# A nanobody against a cyanobacterial DUF6883 protein, residue by residue

The starting design was a 126-residue nanobody, set with all three CDR loops against a DUF6883 domain-containing protein from Cyanobacteriota. Every structure and every change in binding here came from computation, not from the lab.

The target sequence: MKIPEDAIIPDPKLTQYLLILKQRNDKSKYLAQGGFYLENWQDLKTAIQNFIKENEAKEDITDEYGTYYKVIGELEGVNYCKLLVVTIWLKRAIDSQFYFVTLKPYRE

The starting nanobody, numbered sequentially rather than by an antibody scheme: QVQLVESGGGSVQAGGSLRLSCAASGNTDSINVYGWFRQAPGKEREGVAALWILLWLLYYADSVKGRFTVSLDNAKNTVYLQMNSLKPEDTALYYCAATQGRLFDKALKPGGYDYWGQGTQVTVSA

Here is the predicted structure of the unmutated complex.
């Protein structure tokens, strides 16, 4: 099963969360290794969209918001470096729409 | 434990703008929703705006849509309420609120919020 192509990646998740330096659970330093920065946030959006086309989704857990899915694979950076990531998606119970939740480095 | 401290209130003439700030400290990584509420004298506390952080979804009361904007600065753990085109009926004590719980369709209802600031006064004169 794959995340649908009409899944929503809210722009603020990229511009105000993933690419902003944080004290805890920071994603921005890892994404920088793939050449992703705030000024090219649209390239990160495109990379995530391509990533879910190439990789299968696995159902994880369900709560009152809906069902969560994980997609594990290689995210291709703008510098052609491959970043091993897990992306997390929510199929909302209220409308069955898929939303991007987060991205993190994947390691065993 | 989460602490919330509001600032930025004051007096302004109708049509003016103010930006309220809410600095969050403590266990802020566990917060799921931030909300802004207001209470005018003799009225019940009402929801103004909310941000569901998980998906960055925004909720606004009909009375403030198009005039107010909520945002979050993750680097500073600070939530903002930008208030434009202010009207005398916006005069109220404004509260920042947060919860680690799940509010779903009740983000503008005060009953689901665990943490509250002390409030900041906004006064809009005609």

CDR2 laid a hydrophobic stretch across the target. Its W56 rested against P12, K13 and Q16 of a target helix, while L54, L55 and L57 covered strand residues among L90, R92, Y99 and V101. The binder's W52, R102, L103 and F104 gathered around the target's Y65, with R102 also forming salt bridges to the neighbouring D63 and E64. Elsewhere, D29 of CDR1 paired with the target's R24, and N74 of the framework hydrogen-bonded to the backbone of the target's Q16.

Each variant was compared with the baseline, meaning the best design up to that point.

## The helix contact and the CDR3 loop

We begin with W56V in CDR2, where predicted affinity fell far below the baseline. The tryptophan had spread its ring over the target's P12, K13 and Q16, and with valine there was no reliable placement of the binder. Such a short side chain probably could not cover that stretch of helix.

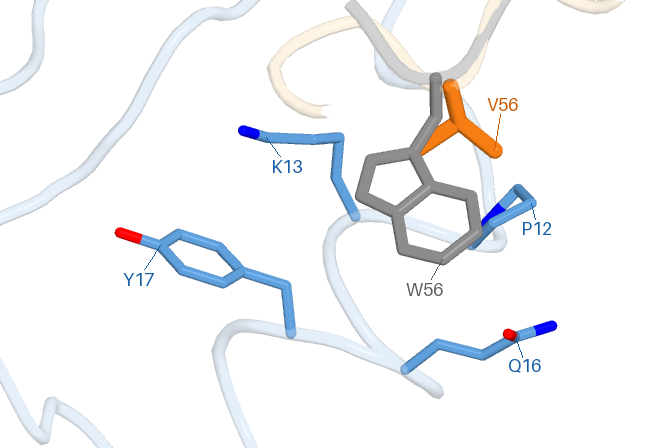
W56V laid onto the earlier pose beside the target's P12, K13, Q16 and Y17, with the old side chain in gray, the new one in orange and target residues in blue. The close-ups each come from a single predicted structure, whose polar contacts are dashed; the discussion ignores those that don't recur across predictions.

As a variant of the baseline, G111S in CDR3 was predicted to bind about equally well. Neither glycine nor serine made steady contact with the target, so the added hydroxyl apparently had little to offer or disturb. The glycine stayed.

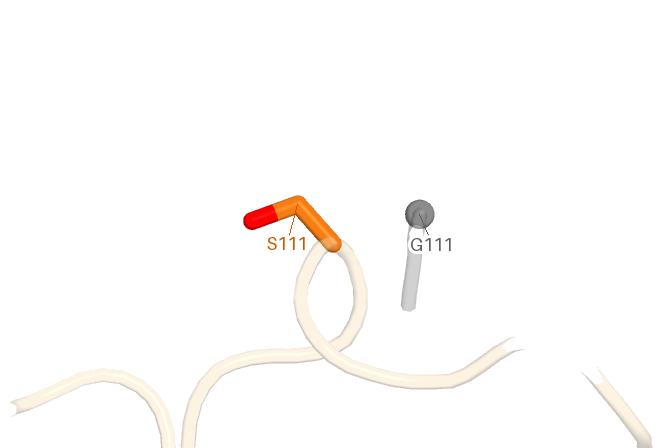
G111S, with no target residue close enough to be drawn.

Think of L103M, also in CDR3, as a neutral replacement for predicted binding. Both residues hydrogen-bonded to the target's Y65 through their backbone, which a similarly sized, flexible side chain could plausibly leave undisturbed. Leucine was kept.

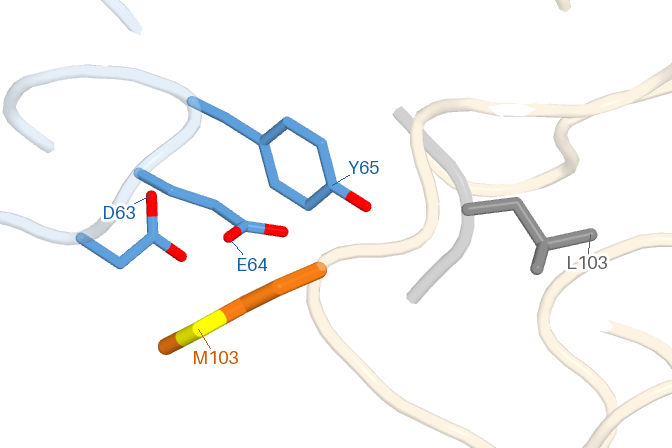
L103M near the target's D63, E64 and Y65, with the old binder laid onto the new pose.

Next door, with F104I, predicted affinity held at about the baseline level. The phenylalanine had leaned on the target's Y65, whereas isoleucine only grazed it, and the binder's L72 gained a backbone hydrogen bond to the target's Q16. Either the ring contributed little or the new bond made up for it. The baseline did not change.

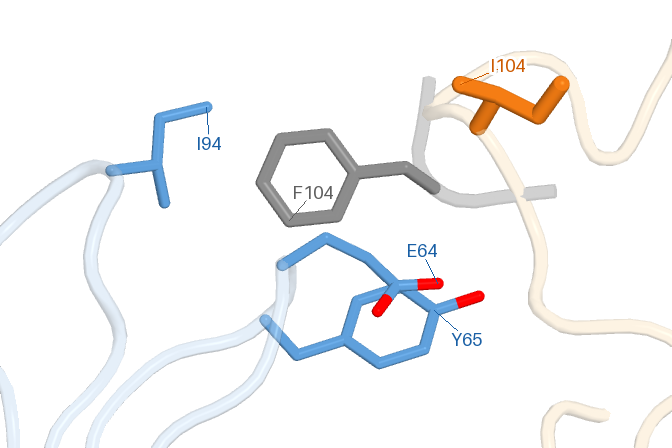
F104I beside the target's E64, Y65 and I94.

A107G, further along CDR3, made a stronger predicted binder and became the new baseline. Neither residue touched the target steadily, but the contacts nearby shifted: the binder's L103 now nestled against the target's Y65, while F104 no longer did. Glycine permits backbone angles that alanine disfavours, so the loop may have settled into a better fit. Everything that followed carried G107.

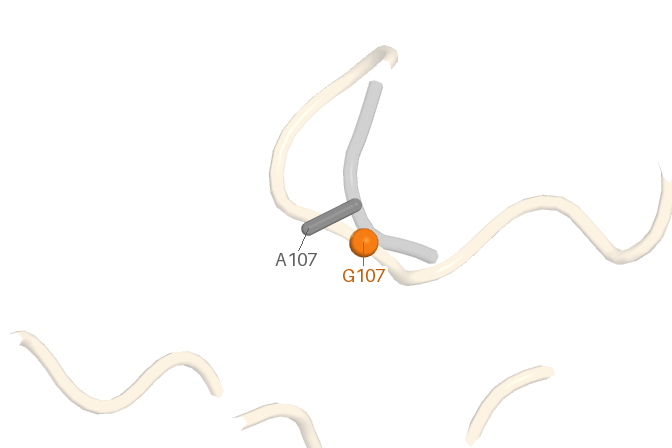
A107G, with no target residue near enough to appear.

## The strand face and the acidic patch

Back in CDR2, think of L55K as a large downgrade to predicted binding. Leucine had sat against the target's L90, R92 and Y99, and the lysine variant could not be positioned with any confidence. A likely reason is that it brought a positive charge onto a largely hydrophobic surface, close to an arginine that was already positive.

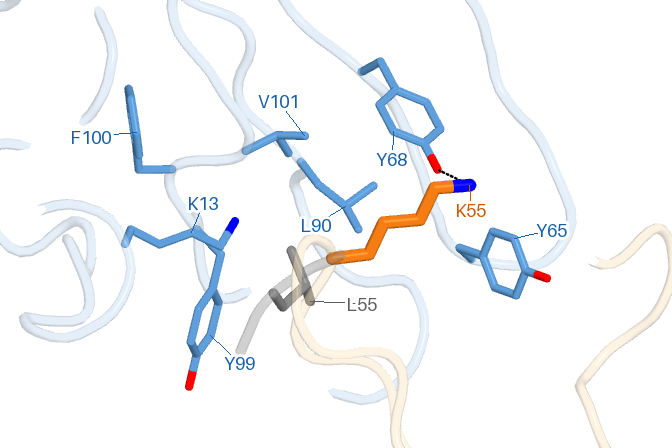
L55K among the target's K13, Y65, Y68, L90, Y99, F100 and V101.

For R102E in CDR3, computed affinity dropped far below the baseline. Arginine had lain along the target's E64 and Y65 and formed a salt bridge with E64. With glutamate, no dependable bound arrangement emerged. Reversing the charge beside an acidic patch presumably turned attraction into repulsion.

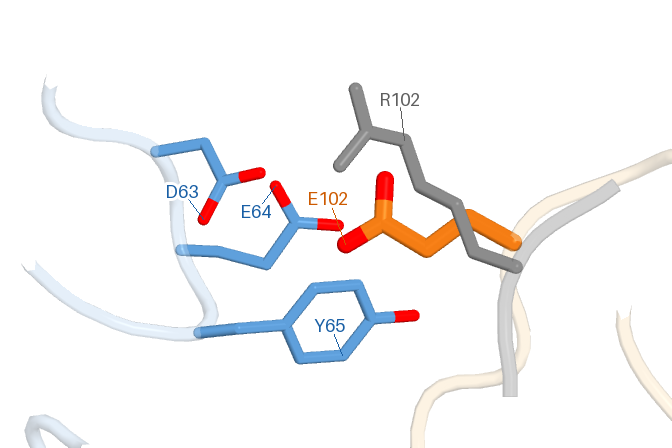
R102E laid onto the earlier pose, next to the target's D63, E64 and Y65.

As a variant of the baseline, K109Y in CDR3 was a weaker predicted binder. Neither lysine nor tyrosine had a steady partner on the target, so the contacts did not explain the loss.

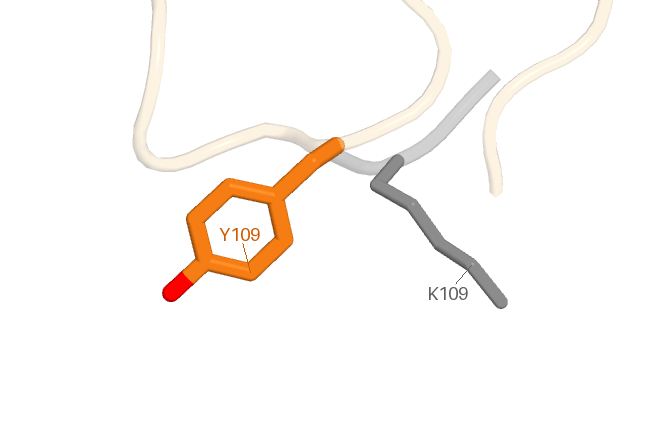
K109Y, with no target residue within drawing range.

L54Y in CDR2 amounted to a neutral replacement for modelled binding. Tyrosine preserved the leucine's backbone hydrogen bond to the target's K13 and its contact with V101, and it reached the target's Y68 as well. The binder's N74 gained a backbone hydrogen bond to the target's Q16, while L103 lost its snug fit against Y65. There seemed to be room for a ring here, but with no net gain, leucine remained.

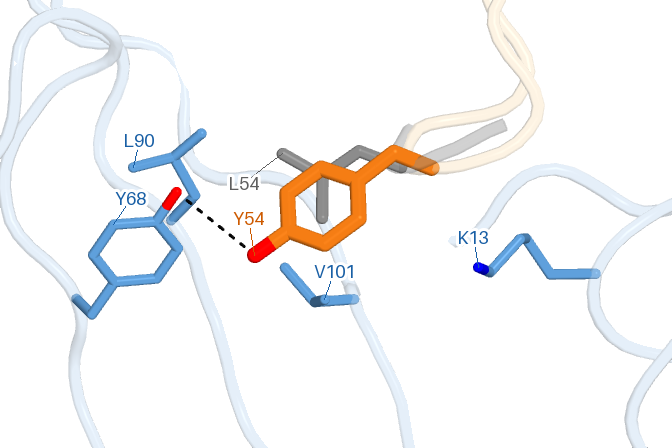
L54Y with the target's K13, Y68, L90 and V101.

With R102K, predicted affinity stayed about where the baseline had it. Lysine reproduced both the salt bridge to the target's E64 and the side-chain contact with E64 and Y65. Set beside the glutamate result, this suggested that a positive charge on a long side chain mattered more than arginine's particular shape. Arginine stayed in place.

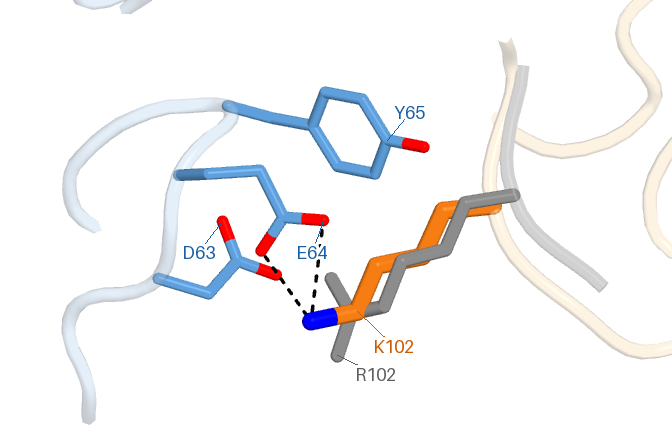
R102K facing the target's D63, E64 and Y65.

## Around the target's Y65

The variant L103Y was expected to bind more weakly than the baseline. Recall that since A107G, the leucine had met the target's Y65 with its side chain as well as its backbone. Tyrosine kept only the backbone hydrogen bond, and the binder's R102 stopped lying against the target's E64. The rigid ring was perhaps too bulky to sit as leucine had.

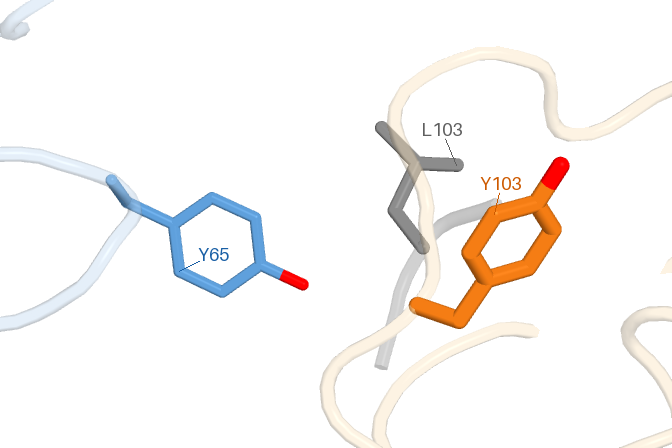
L103Y beside the target's Y65.

Think of L103N as a downgrade to predicted binding. Asparagine only brushed the target's E64 and Y65, and backbone hydrogen bonds to Y65 now came from the binder's R102 and F104 instead. R102 also lost its close fit against E64, and the binder's N74 lost its hydrogen bond to the backbone of the target's Q16. Asparagine is close to leucine in size but polar, which probably made it a poor partner for the aromatic ring.

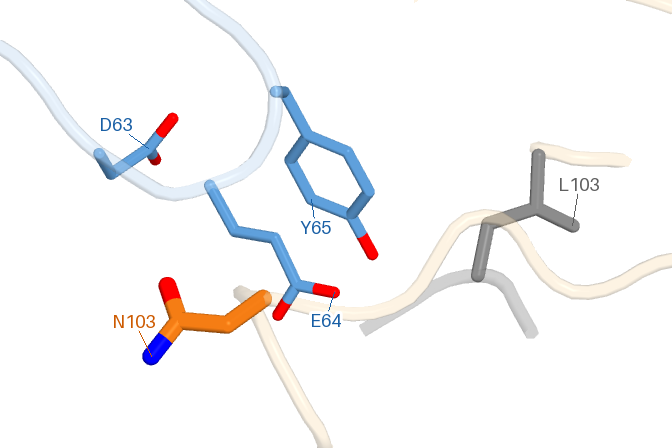
L103N near the target's D63, E64 and Y65, with the old binder laid onto the new pose.

For W52F in CDR2, modelled affinity sank far below the baseline. Tryptophan had pressed against the target's Y65, but phenylalanine made no lasting contact with the target. The binder's R102 also lost its fit against the target's E64, although L72 gained a backbone hydrogen bond to Q16. Being aromatic was apparently not enough, and the reach of the larger ring may have been what counted.

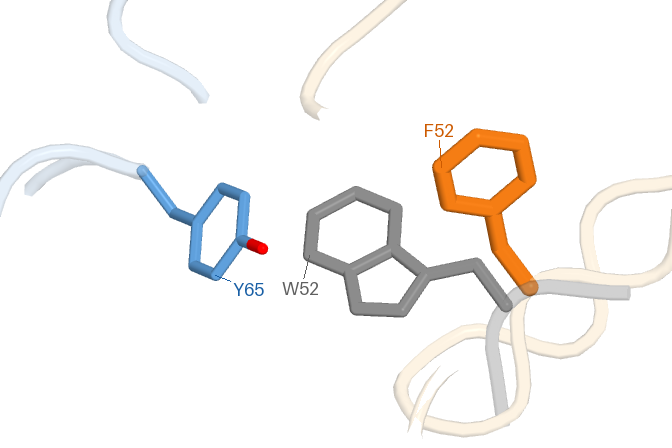
W52F beside the target's Y65.

As a variant of the baseline, L103I was a much weaker predicted binder. The backbone hydrogen bond to the target's Y65 survived, but the side-chain contact did not. New contacts from the binder's N74 to the target's K22, and from F104 to E64, did not rescue it. Isoleucine branches right beside the backbone, which may have hindered the fit, though the contacts did not explain why this loss exceeded those with tyrosine and asparagine.

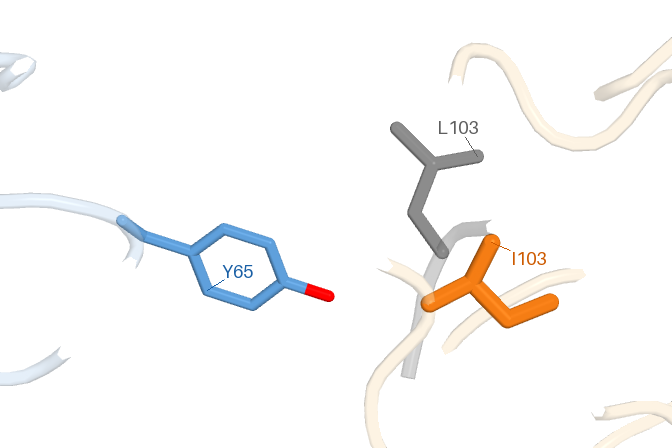
L103I next to the target's Y65.

## Across the three CDR loops

I53V in CDR2 was a large downgrade to computed binding. Both residues made only glancing contact with the target's K13, yet with valine the binder's L103 no longer rested against the target's Y65. The isoleucine may have helped support the loops from within. That is tentative, since L54Y lost the same contact with no net predicted cost.

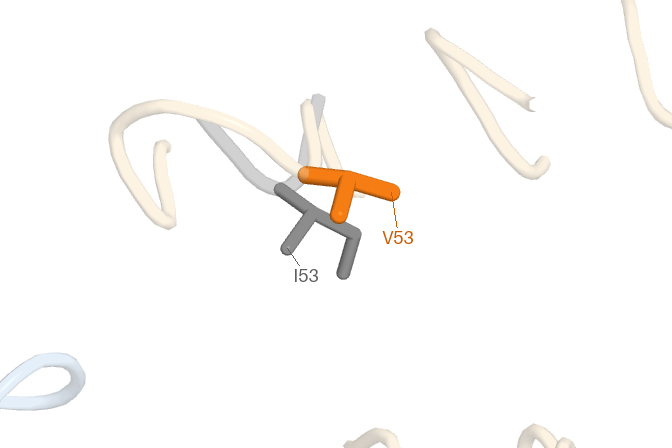
I53V, with no target residue close enough to be shown.

With L55Y, predicted affinity ended up far under the baseline. Where leucine had fitted against the target's L90, R92 and Y99, tyrosine left the binder without a credible placement. Together with the lysine result, this pointed to a site suited to a compact, nonpolar side chain, with little tolerance for added length or a polar tip.

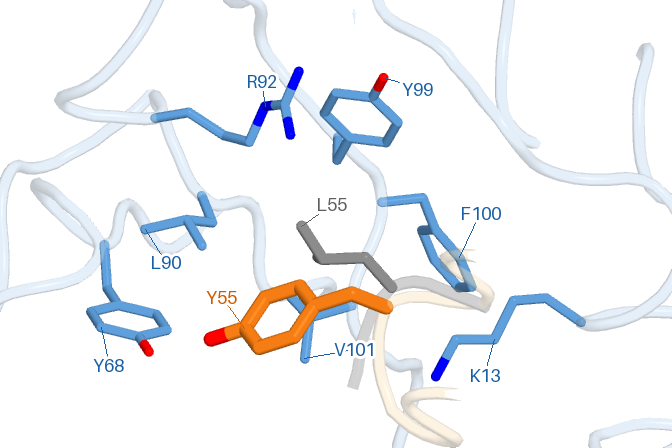
L55Y laid onto the earlier pose, among the target's K13, Y68, L90, R92, Y99, F100 and V101.

R102T in CDR3 was predicted to bind far more weakly than the baseline. Threonine still touched the target's Y65 but lost both the salt bridge and the close contact with E64. So the position seemed to need more than the absence of a negative charge: of the replacements tried, only lysine, long and positive, stood in for arginine.

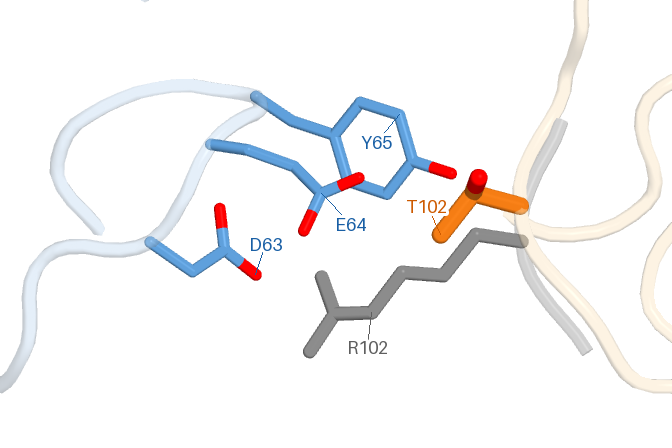
R102T facing the target's D63, E64 and Y65.

Think of L103A as a step down in predicted binding. Alanine kept the backbone hydrogen bond to the target's Y65 but no longer lay against that residue, presumably because a methyl group was too short. Once again, the backbone bond alone did not match what leucine provided.

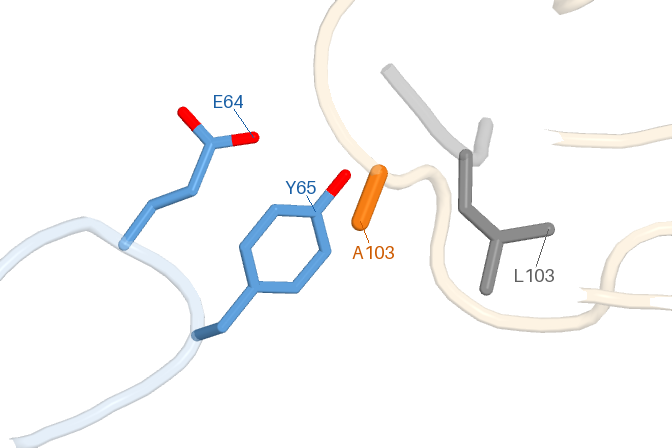
L103A beside the target's E64 and Y65.

For D29Y in CDR1, predicted affinity rose above the baseline, and the replacement was kept. Aspartate had formed salt bridges with the target's K22 and R24 and had rested against R24. Tyrosine gave up the salt bridges, but it hydrogen-bonded to R24 and still lay against it, while the binder's N74 gained a backbone hydrogen bond to the target's Q16. Exposed salt bridges often contribute little because water competes for the charges, and an aromatic ring can pair well with arginine. Either that pairing or the added bond from N74 could account for the gain.

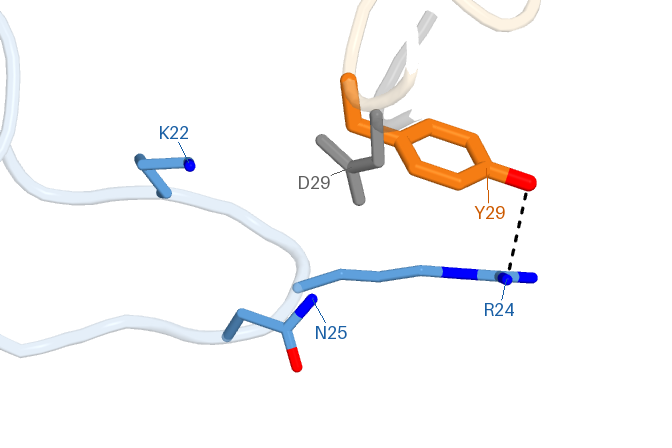
D29Y with the target's K22, R24 and N25.

## What this target wants from a binder

The best design overall carried A107G and D29Y. It was predicted to bind far better than the starting nanobody, although confidence in its modelled interface was only moderate.

Its sequence: QVQLVESGGGSVQAGGSLRLSCAASGNTYSINVYGWFRQAPGKEREGVAALWILLWLLYYADSVKGRFTVSLDNAKNTVYLQMNSLKPEDTALYYCAATQGRLFDKGLKPGGYDYWGQGTQVTVSA

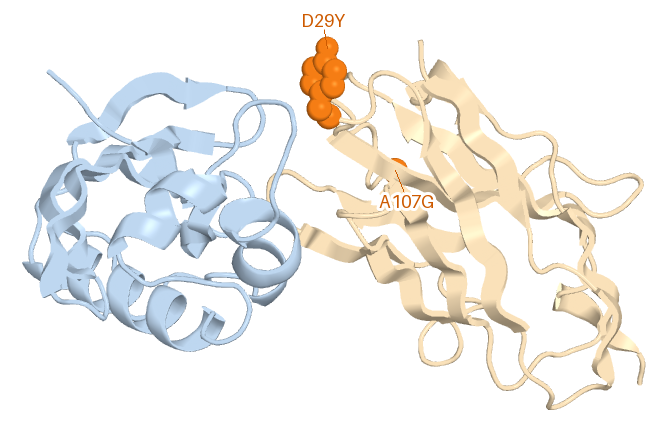
The whole final complex, with the target in pale blue, the binder in pale orange and the side chains that differ from the start as orange spheres.

The predictions favored a hydrophobic CDR2 with closely specified shapes. That meant the broad ring of W56 over the target's P10, P12, K13 and Q16, a compact L55 against L90, R92 and Y99, and W52 reaching Y65. They also preferred isoleucine to valine at binder position 53, whose backbone bonded to the target's K13 in the final complex. Position 54 was more forgiving, accepting leucine or tyrosine.

In CDR3, they favored arginine or lysine at 102, facing the target's acidic D63 and E64, and leucine at 103, meeting Y65 with both backbone and side chain. Methionine matched that leucine, but was tried only before G107 was in place. Glycine at 107 helped without steady contact of its own, and in CDR1, tyrosine at 29 was preferred to aspartate opposite the target's R24.

The changes to avoid, by these predictions, were shrinking W52, I53 or W56, putting charge or bulk at 55, and removing the positive charge at 102. They also disfavored tyrosine at 109, and any aromatic, polar, tiny or beta-branched residue tried at 103.